The target is the CRISPR system Cms protein Csm2 from Thermotoga.

Target sequence: MEKENISLKKDVKELVREAERLSQELKKLKLNTTQLRKFHGYLTKIWSKYIYRKNEYSDHPEVFRKEILDDIHFMKIFLAYQVGRGQSGVEKLKETLEPLIDEIENGKDFEKFKKFYDAIVAYHKFYLSKENSEEDK

Starting nanobody, numbered sequentially along the chain: EVQLVESGGGVVQPGGSLRLSCAASGSISDRFLMAWYRQAPGKQRELVALITEDGNTKSADSVKGRFTISRVNAKDTVYLQMNSLRPEDTALYYCYMLEDGPDDFRMYWGQGTLVTVSS

Modelled complex:
């Protein structure tokens, strides 16, 4: 029964482990590296905004919702658009990320989500580097 | 850069109809979607309907059967036909474009047009 949903309620170690598993699956599904990087770029812009005013967002949840949370939820339309265009592996990414985005209520949830996505990117780069090293021919 | 300008908002009685228009100008790539979002006071902005460059559409469950998004052959004008309007449809309606660029996703917003449904 532990093959169930990834959740931000898990500790960071477990989230990183889940990110590694997801990265391996995304590689098998031939997820385009550019797509992963574009989603990461968007998330990183939100992250920079969040970190710059972290204490204010902690003290004022309504400002967090208006300025940070709404922007995070726009990742959903990015994911849906790319799925509709038939981009390989994005459906799996969407299925994983959308429930996590829906769990985000505050800055601490967002911090866990950001760590999860960073780990996906890091492991995806790692597995691509291994594949290139094993490239013969 | 893309600019979006909405029009067509107003005051209407429950059960009435309105048609919103959004004119897009500027350099628009071949990979994009256009959408209508709305924001009622005290609520988060929510997607109402979208249409892709290929003409595929999607609508929120709350407006299915009542609202129809459409686009003329030119990619510069999008319409939202709103029928059977209800008080809960009262909101500021925003035109939105998502452009799938080579290195990033770009989002553009209109200024919003107010729709008020009241007797």
């Amino acid at each position: 029964m532990e093959k169930e949903n990834i959740s931000l309620k898990k500790d960071v170690k477990e989230l990183v482990r889940e990110a590694e598993r997801l990265s391996q699956e995304l590689k098998k599904l031939k997820l385009n590296t550019t797509q992963l990087r574009k989603f990461h770029g968007y998330l990183t812009k939100i992250w920079s905004k969040y970190i710059y005013r972290k204490n204010e967002y902690s003290d004022h949840p309504e400002v967090f919702r208006k300025e940070i949370l709404d922007d995070i939820h726009f990742m959903k339309i990015f994911l849906a658009y790319q799925v509709g265009r038939g981009q390989s592996g994005v459906e799996k990414l969407k299925e994983t990320l959308e429930p996590l985005i829906d769990e985000i209520e505050n800055g601490k949830d967002f911090e866990k989500f950001k760590k999860f996505y960073d780990a996906i990117v890091a492991y995806h780069k790692f597995y691509l580097s291994k594949e290139n090293s094993e490239e013969d021919k | 850069e893309v600019q979006l300008v909405e029009s067509g908002g107003g005051v209407v009685q429950p059960g009435g109809s309105l048609r919103l228009s959004c004119a897009a100008s500027g350099s628009i790539s071949d990979r994009f979607l256009m959408a209508w979002y709305r924001q009622a006071p005290g609520k988060q902005r929510e997607l109402v309907a979208l249409i892709t460059e290929d003409g595929n559409t999607k609508s929120a469950d709350s407006v299915k059967g009542r609202f129809t998004i459409s686009r003329v052959n030119a990619k510069d004008t999008v319409y939202l036909q709103m029928n059977s309007l209800r008080p809960e449809d009262t909101a500021l309606y925003y035109c939105y474009m998502l452009e799938d660029g080579p290195d990033d996703f770009r989002m553009y917003w209109g200024q919003g047009t107010l729709v008020t449904v009241s007797s």

All structures, and all gains, losses and neutral effects described here, are computational estimates rather than measurements.

## Candidate 1: Pro102Arg

Each candidate is built on and compared with the best design so far, called the reference, which at first is the starting nanobody. Binder Pro102, in CDR3, only grazes target Thr34 and Lys38. Carrying Pro102Arg, the binder is predicted to outperform the reference in binding the target.

The arginine merely brushes target Lys38, so the contacts do not explain the gain. Removing proline's backbone constraint may let the loop settle more comfortably. The edit is carried forward.

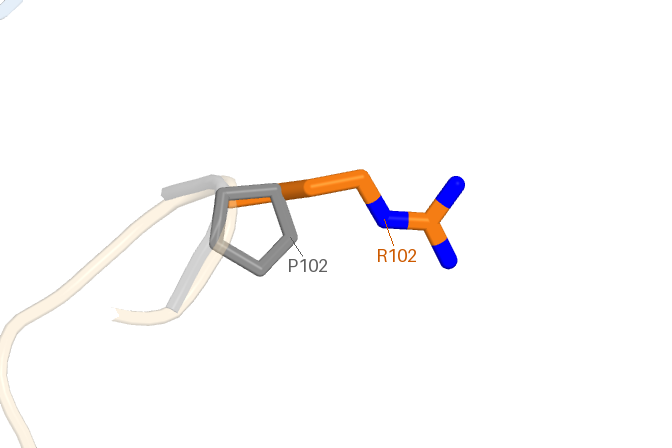
Pro102Arg is shown with the old side chain gray and the new one orange; target residues are blue in the close-ups, but none is near enough to be drawn here. Each close-up shows one of several predicted models, with close polar atoms joined by dashes; some don't hold up in repeat predictions, and the text doesn't count them.

## Candidate 2: Glu53Asp

Binder Glu53, in CDR2, donates or accepts a hydrogen bond with target Tyr81 and forms a salt bridge with target Arg85. The modelled interface after Glu53Asp is plausibly much less stable.

Aspartate keeps both interactions, although binder Leu98 loses contact with target Tyr81. The shorter side chain may hold its partners only at some cost in fit in this setting, where binder Asp54 is its neighbour. The reference is unchanged.

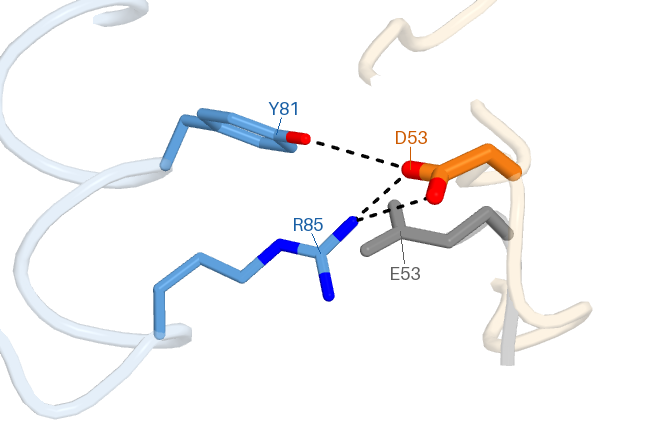
Glu53Asp is shown with target Tyr81 and Arg85.

## Candidate 3: Arg31Tyr+Asp104Leu

Binder Arg31, in CDR1, lies against target Arg85 despite their like charges, while Asp104, in CDR3, has only a glancing contact with target Lys38. With Arg31Tyr+Asp104Leu, predicted binding suffers.

Tyr31 still rests on target Arg85, and Leu104 remains peripheral. However, the salt bridge to Arg85 passes from binder Glu53 to binder Asp100, which loses its packing against target Tyr81. This rearrangement may outweigh any relief of charge repulsion. Neither edit can be blamed alone, and neither is kept.

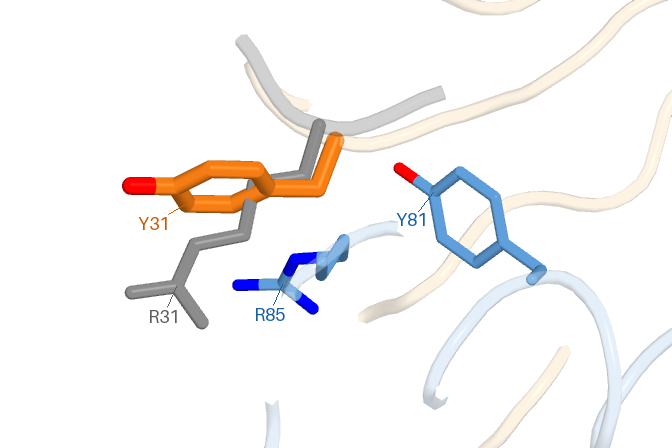
The Arg31Tyr edit is shown with target Tyr81 and Arg85.

## Candidate 4: Phe32Met

Binder Phe32, in CDR1, hydrogen bonds to target Tyr81 through its backbone. Binding to the target under Phe32Met is predicted to be impaired.

The hydrogen bond survives, so the contacts leave the loss unexplained. A flexible, unbranched methionine may support the loop less well than a more rigid side chain does. Phe32 stays.

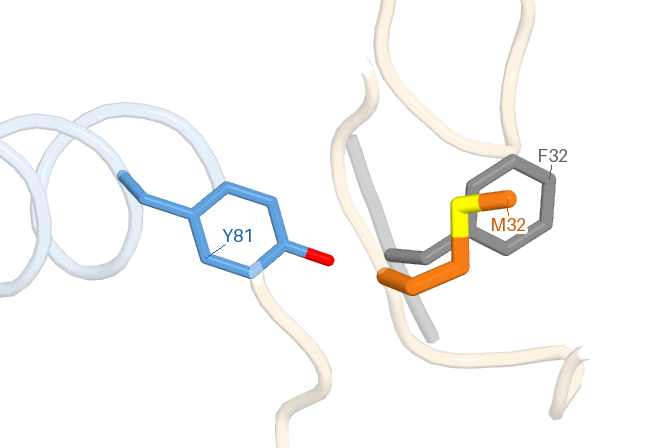
Phe32Met is shown with target Tyr81.

## Candidate 5: Leu98Ile

Binder Leu98, in CDR3, sits against Phe78 and Tyr81, two aromatic residues on one target helix. The binder carrying Leu98Ile is expected to bind less well than the reference.

Isoleucine keeps target Phe78 but trades Tyr81 for Ile77. Branching closer to the backbone redistributes the same hydrophobic bulk, apparently away from a useful contact with the tyrosine ring. The edit is dropped.

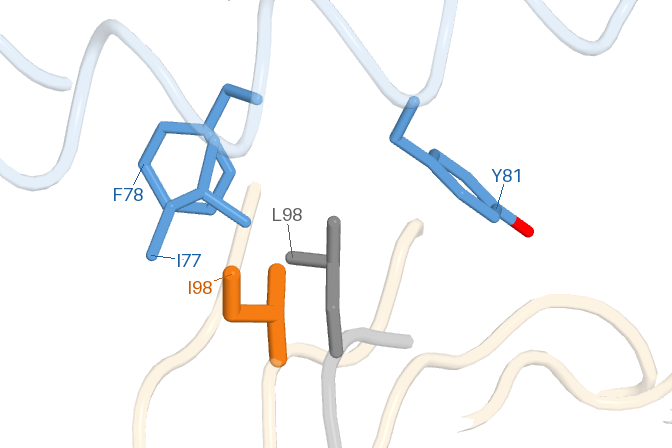
Leu98Ile is shown with target Ile77, Phe78 and Tyr81.

## Candidate 6: Leu98Phe

Binder Leu98 again starts in contact with target Phe78 and Tyr81. The computed interface after Leu98Phe is plausibly more stable.

Phenylalanine reaches both target rings, and its broad, flat surface probably fits them more fully than leucine does. The gain comes even though binder Leu33 loses contact with target Tyr81, and binder Phe105 with target Gln82. This candidate becomes the reference, carrying Pro102Arg+Leu98Phe.

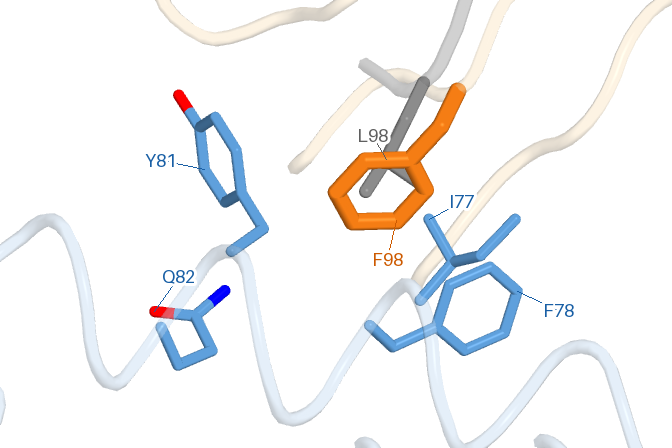
Leu98Phe is shown with target Ile77, Phe78, Tyr81 and Gln82.

## Candidate 7: Phe105Met

Binder Phe105, in CDR3, nestles against target Lys38, Phe39 and Phe78. With Phe105Met, predicted binding suffers greatly.

Methionine keeps target Phe78 and reaches Tyr42, but leaves Lys38 and Phe39. Nearby packing shifts too: binder Tyr96 moves from target Phe74 to Ile77, binder Phe98 also picks up Ile77, and binder Met107 loses target Phe78. Hydrophobicity alone seems insufficient at a site that suits a ring. The reference stands.

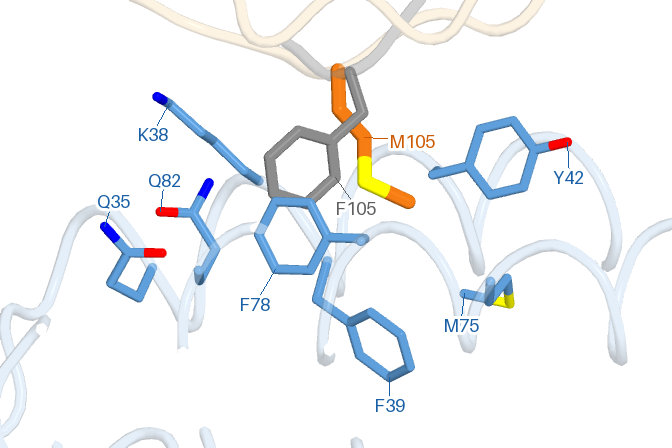
Phe105Met is shown with target residues including Lys38, Phe39, Tyr42 and Phe78.

## Candidate 8: Phe105Asp

The ring of binder Phe105 touches target Phe39 and Phe78, as well as Lys38. Binding under Phe105Asp is predicted to be severely impaired.

The binder can no longer be placed reliably on the target, so no new contacts can be assigned. Although a lysine is close, aspartate would remove the ring and put a charge beside two phenylalanines, which is probably costly. The edit is not adopted.

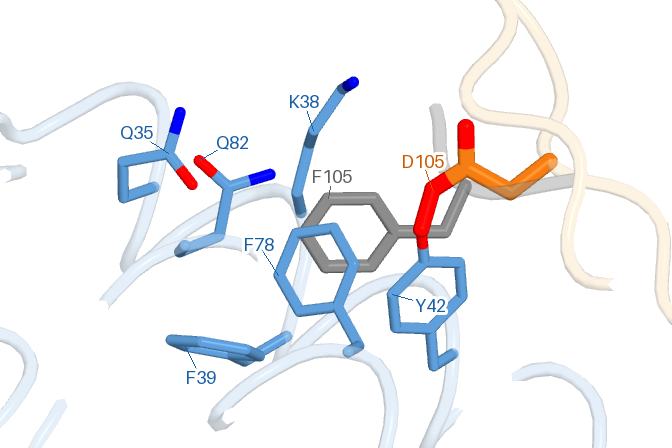
Phe105Asp is shown with target residues including Lys38, Phe39 and Phe78.

## Candidate 9: Glu53Asp+Asp54Tyr

In CDR2, binder Glu53 lies against and hydrogen bonds to target Tyr81 and pairs with target Arg85, whereas Asp54 makes no consistent contact. Carrying Glu53Asp+Asp54Tyr, the binder is predicted to outperform the reference.

Asp53 keeps the hydrogen bond and salt bridge, though not the packing. Tyr54 hydrogen bonds to the backbone of target Tyr81 and spreads over Tyr81, Gly84 and Arg85; the glycine's lack of a side chain probably leaves room for the ring. Binder Leu33 and Thr52 also gain contact with target Tyr81.

Since Glu53Asp alone fared poorly, the tyrosine is the likelier source of the gain, but it is not tested alone and the earlier candidate lacked Phe98. Both edits enter the reference.

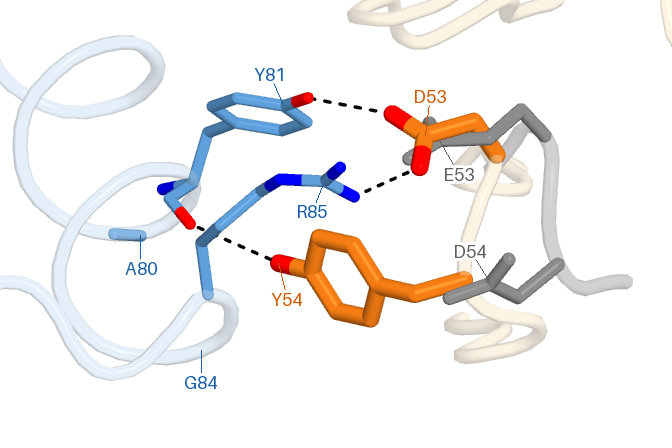
Glu53Asp+Asp54Tyr is shown with target Ala80, Tyr81, Gly84 and Arg85.

## Candidate 10: Phe105Asn

In the updated reference, binder Phe105 still meets target Lys38, Phe39 and Phe78. The modelled interface after Phe105Asn is plausibly less stable.

Asparagine retains target Lys38 and Phe78 but loses Phe39, as methionine did, suggesting that the ring is needed to span all three. The loss is milder than with methionine or aspartate, although those were compared with a different reference. Phe105 is retained.

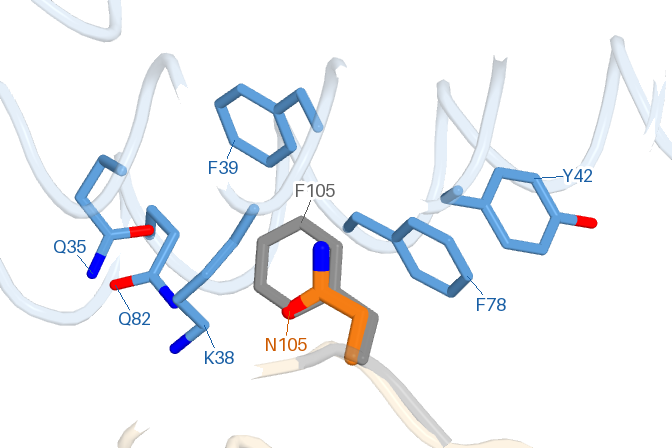
Phe105Asn is shown with target residues including Lys38, Phe39 and Phe78.

## Candidate 11: Phe98Ser

Binder Phe98 lies against the rings of target Phe78 and Tyr81. With Phe98Ser, computed binding suffers heavily.

Serine touches only target Phe78, and a contact gained between binder framework Gln44 and target Arg65 does not compensate. A small polar side chain probably leaves this aromatic patch underfilled. Both serine and isoleucine lose target Tyr81, which suggests that position 98 should reach both rings. Phe98 stays.

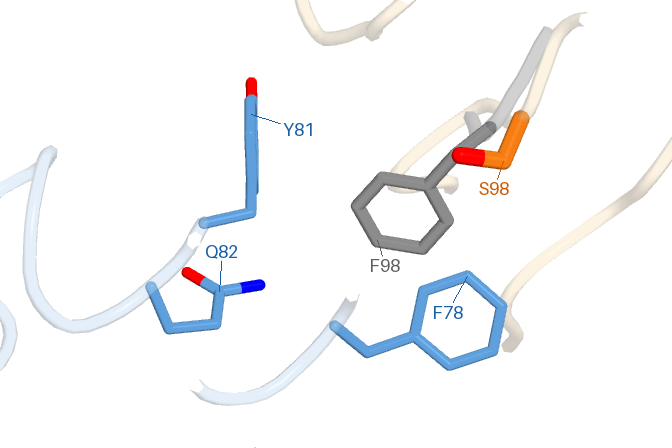
Phe98Ser is shown with target Phe78, Tyr81 and Gln82.

## Candidate 12: Asp104Tyr

Binder Asp104, in CDR3, lightly brushes target Lys38 and Lys45. Binding under Asp104Tyr is predicted to be roughly preserved.

Tyrosine only skims target Lys38. Neither the negative charge nor an added ring appears to matter much at this edge of the interface. The reference keeps Asp104.

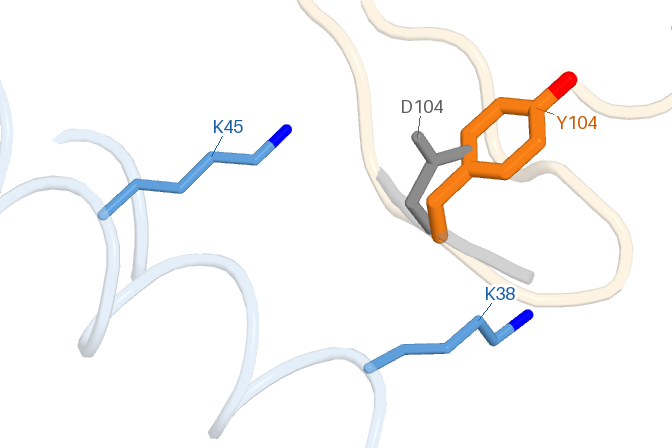
Asp104Tyr is shown with target Lys38 and Lys45.

## Candidate 13: Phe32Ile

Binder Phe32 contributes a main-chain hydrogen bond to target Tyr81. The binder carrying Phe32Ile is expected to bind about as well as the reference.

The bond persists, and an aromatic side chain seems unnecessary. Branched isoleucine may support CDR1 better than methionine did, though the contacts do not distinguish them. The edit is not carried forward.

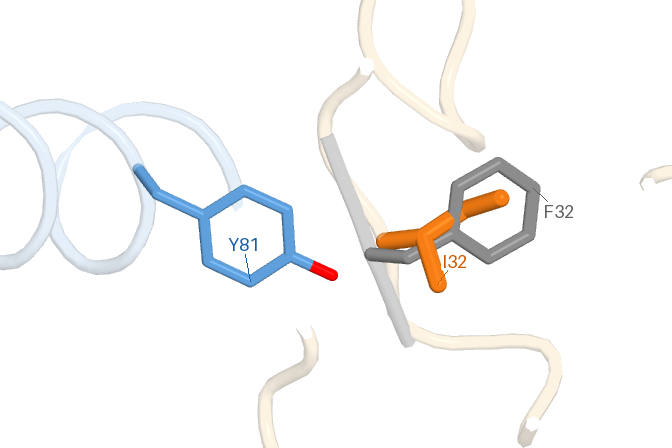
Phe32Ile is shown with target Tyr81.

## Candidate 14: Tyr54Asp+Gly101Leu

Binder Tyr54 covers target Tyr81, Gly84 and Arg85 and hydrogen bonds to the Tyr81 backbone. Binder Gly101, in CDR3, uses its own backbone to hydrogen bond to target Lys38. The predicted interface after Tyr54Asp+Gly101Leu is plausibly far less stable.

No dependable binding arrangement emerges. Tyr54Asp removes the ring and recreates the adjacent aspartates of candidate 2, while leucine could crowd or distort the loop at position 101. Either or both may be responsible, and both are discarded.

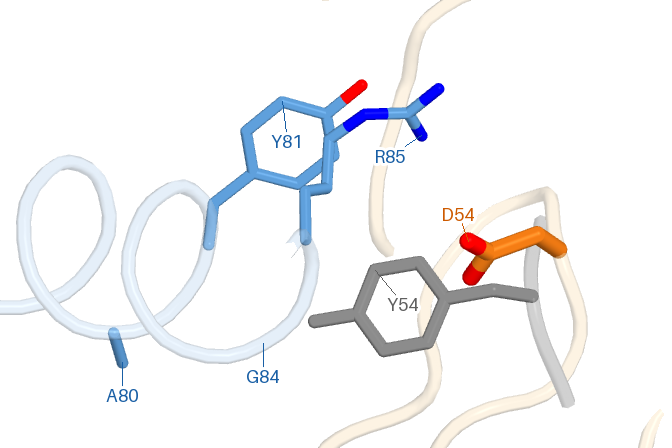
The Tyr54Asp edit is shown with target Ala80, Tyr81, Gly84 and Arg85.

## Candidate 15: Asp100Ala

Binder Asp100, in CDR3, forms a salt bridge with target Lys38, hydrogen bonds to target Gln82 and rests against target Tyr81. With Asp100Ala, predicted binding suffers sharply.

The position of the binder on the target becomes uncertain. Alanine can make neither polar side-chain interaction, so the edit probably removes an anchor that ties CDR3 to two target helices. Asp100 is retained.

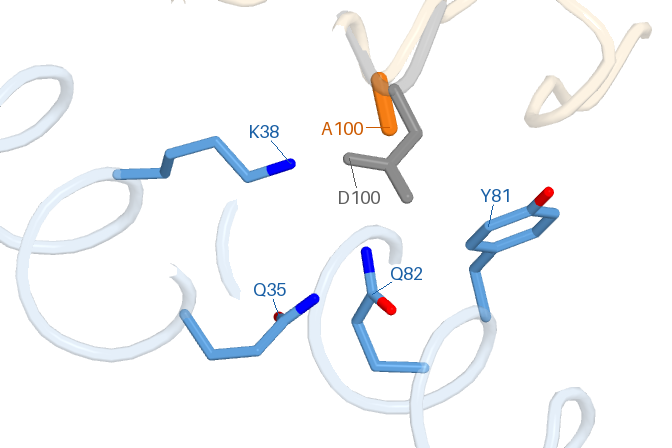
Asp100Ala, laid onto the pose of the reference, is shown with target Gln35, Lys38, Tyr81 and Gln82.

## Candidate 16: Arg102Val

Binder Arg102 makes only marginal contact with target Thr34, Arg37 and Lys38. Computed binding under Arg102Val is essentially preserved.

Valine likewise grazes target Thr34 and Lys38. That such different side chains fare alike suggests that the gain in candidate 1 comes from losing proline rather than from acquiring a positive charge. The reference keeps Arg102.

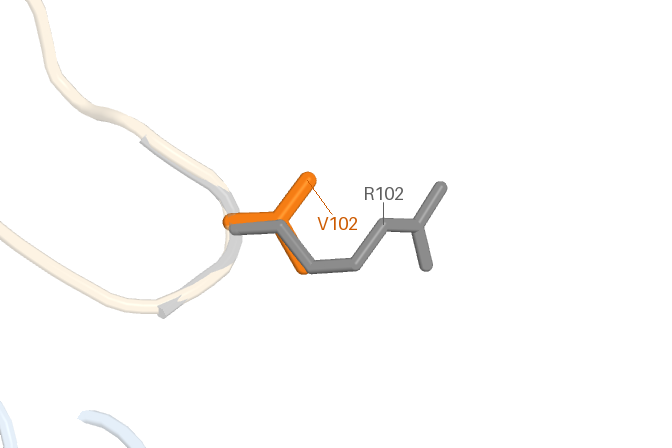
Arg102Val is shown with no target residue close enough to be drawn.

## Candidate 17: Phe32Trp+Asp103Glu

Binder Phe32 has its backbone hydrogen bond to target Tyr81, and Asp103, in CDR3, sits at the fringe of target Arg37 and Lys38. Carrying Phe32Trp+Asp103Glu, the binder is predicted roughly to match the reference.

Trp32 keeps the hydrogen bond, and the longer Glu103 still forms no salt bridge with either basic residue. Both edits may be neutral, although opposing effects cannot be excluded. Neither is adopted.

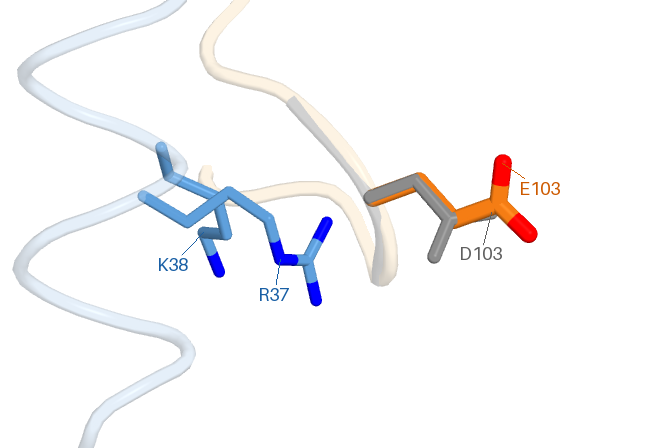
The Asp103Glu edit is shown with target Arg37 and Lys38.

## The best design and what the target favors

The best design is candidate 9, which carries Glu53Asp+Asp54Tyr+Leu98Phe+Pro102Arg. It is predicted to bind far better than the starting nanobody, with a confidently modelled interface.

Final sequence: EVQLVESGGGVVQPGGSLRLSCAASGSISDRFLMAWYRQAPGKQRELVALITDYGNTKSADSVKGRFTISRVNAKDTVYLQMNSLRPEDTALYYCYMFEDGRDDFRMYWGQGTLVTVSS

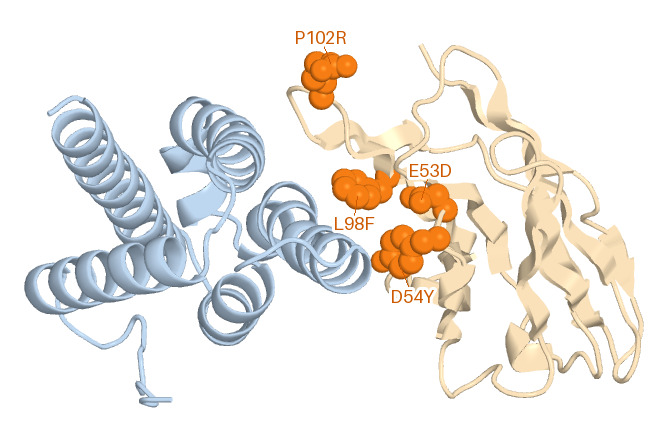
The final complex is shown with the target pale blue, the binder pale orange and the side chains that differ from the start as orange spheres.

The predictions favor a binder that covers the target's helical aromatic patch with rings of its own: phenylalanine at binder position 98 against target Phe78 and Tyr81, and at 105 against target Lys38, Phe39 and Phe78. Binder Leu33, Tyr37, Tyr96, Met107 and Trp109, none of them varied here, extend this hydrophobic contact to target Tyr42, Phe74 and Ile77.

Around that core, they favor binder Asp100 paired with target Lys38 and Gln82, an acid at binder position 53 facing target Tyr81 and Arg85, and binder Tyr54 over target Tyr81, Gly84 and Arg85. Aspartate at 53 is favored only in the design that also has Tyr54. Binder positions 32 and 101 supply backbone hydrogen bonds; 32 accepts phenylalanine, isoleucine and apparently tryptophan, while glycine is the cautious choice at 101. Peripheral positions 102 to 104 appear comparatively tolerant.

The predictions disfavor replacing either ring at binder 98 or 105 with the aliphatic or polar side chains tried, removing the carboxylate at 100, adjacent aspartates at 53 and 54, methionine at 32 and proline at 102.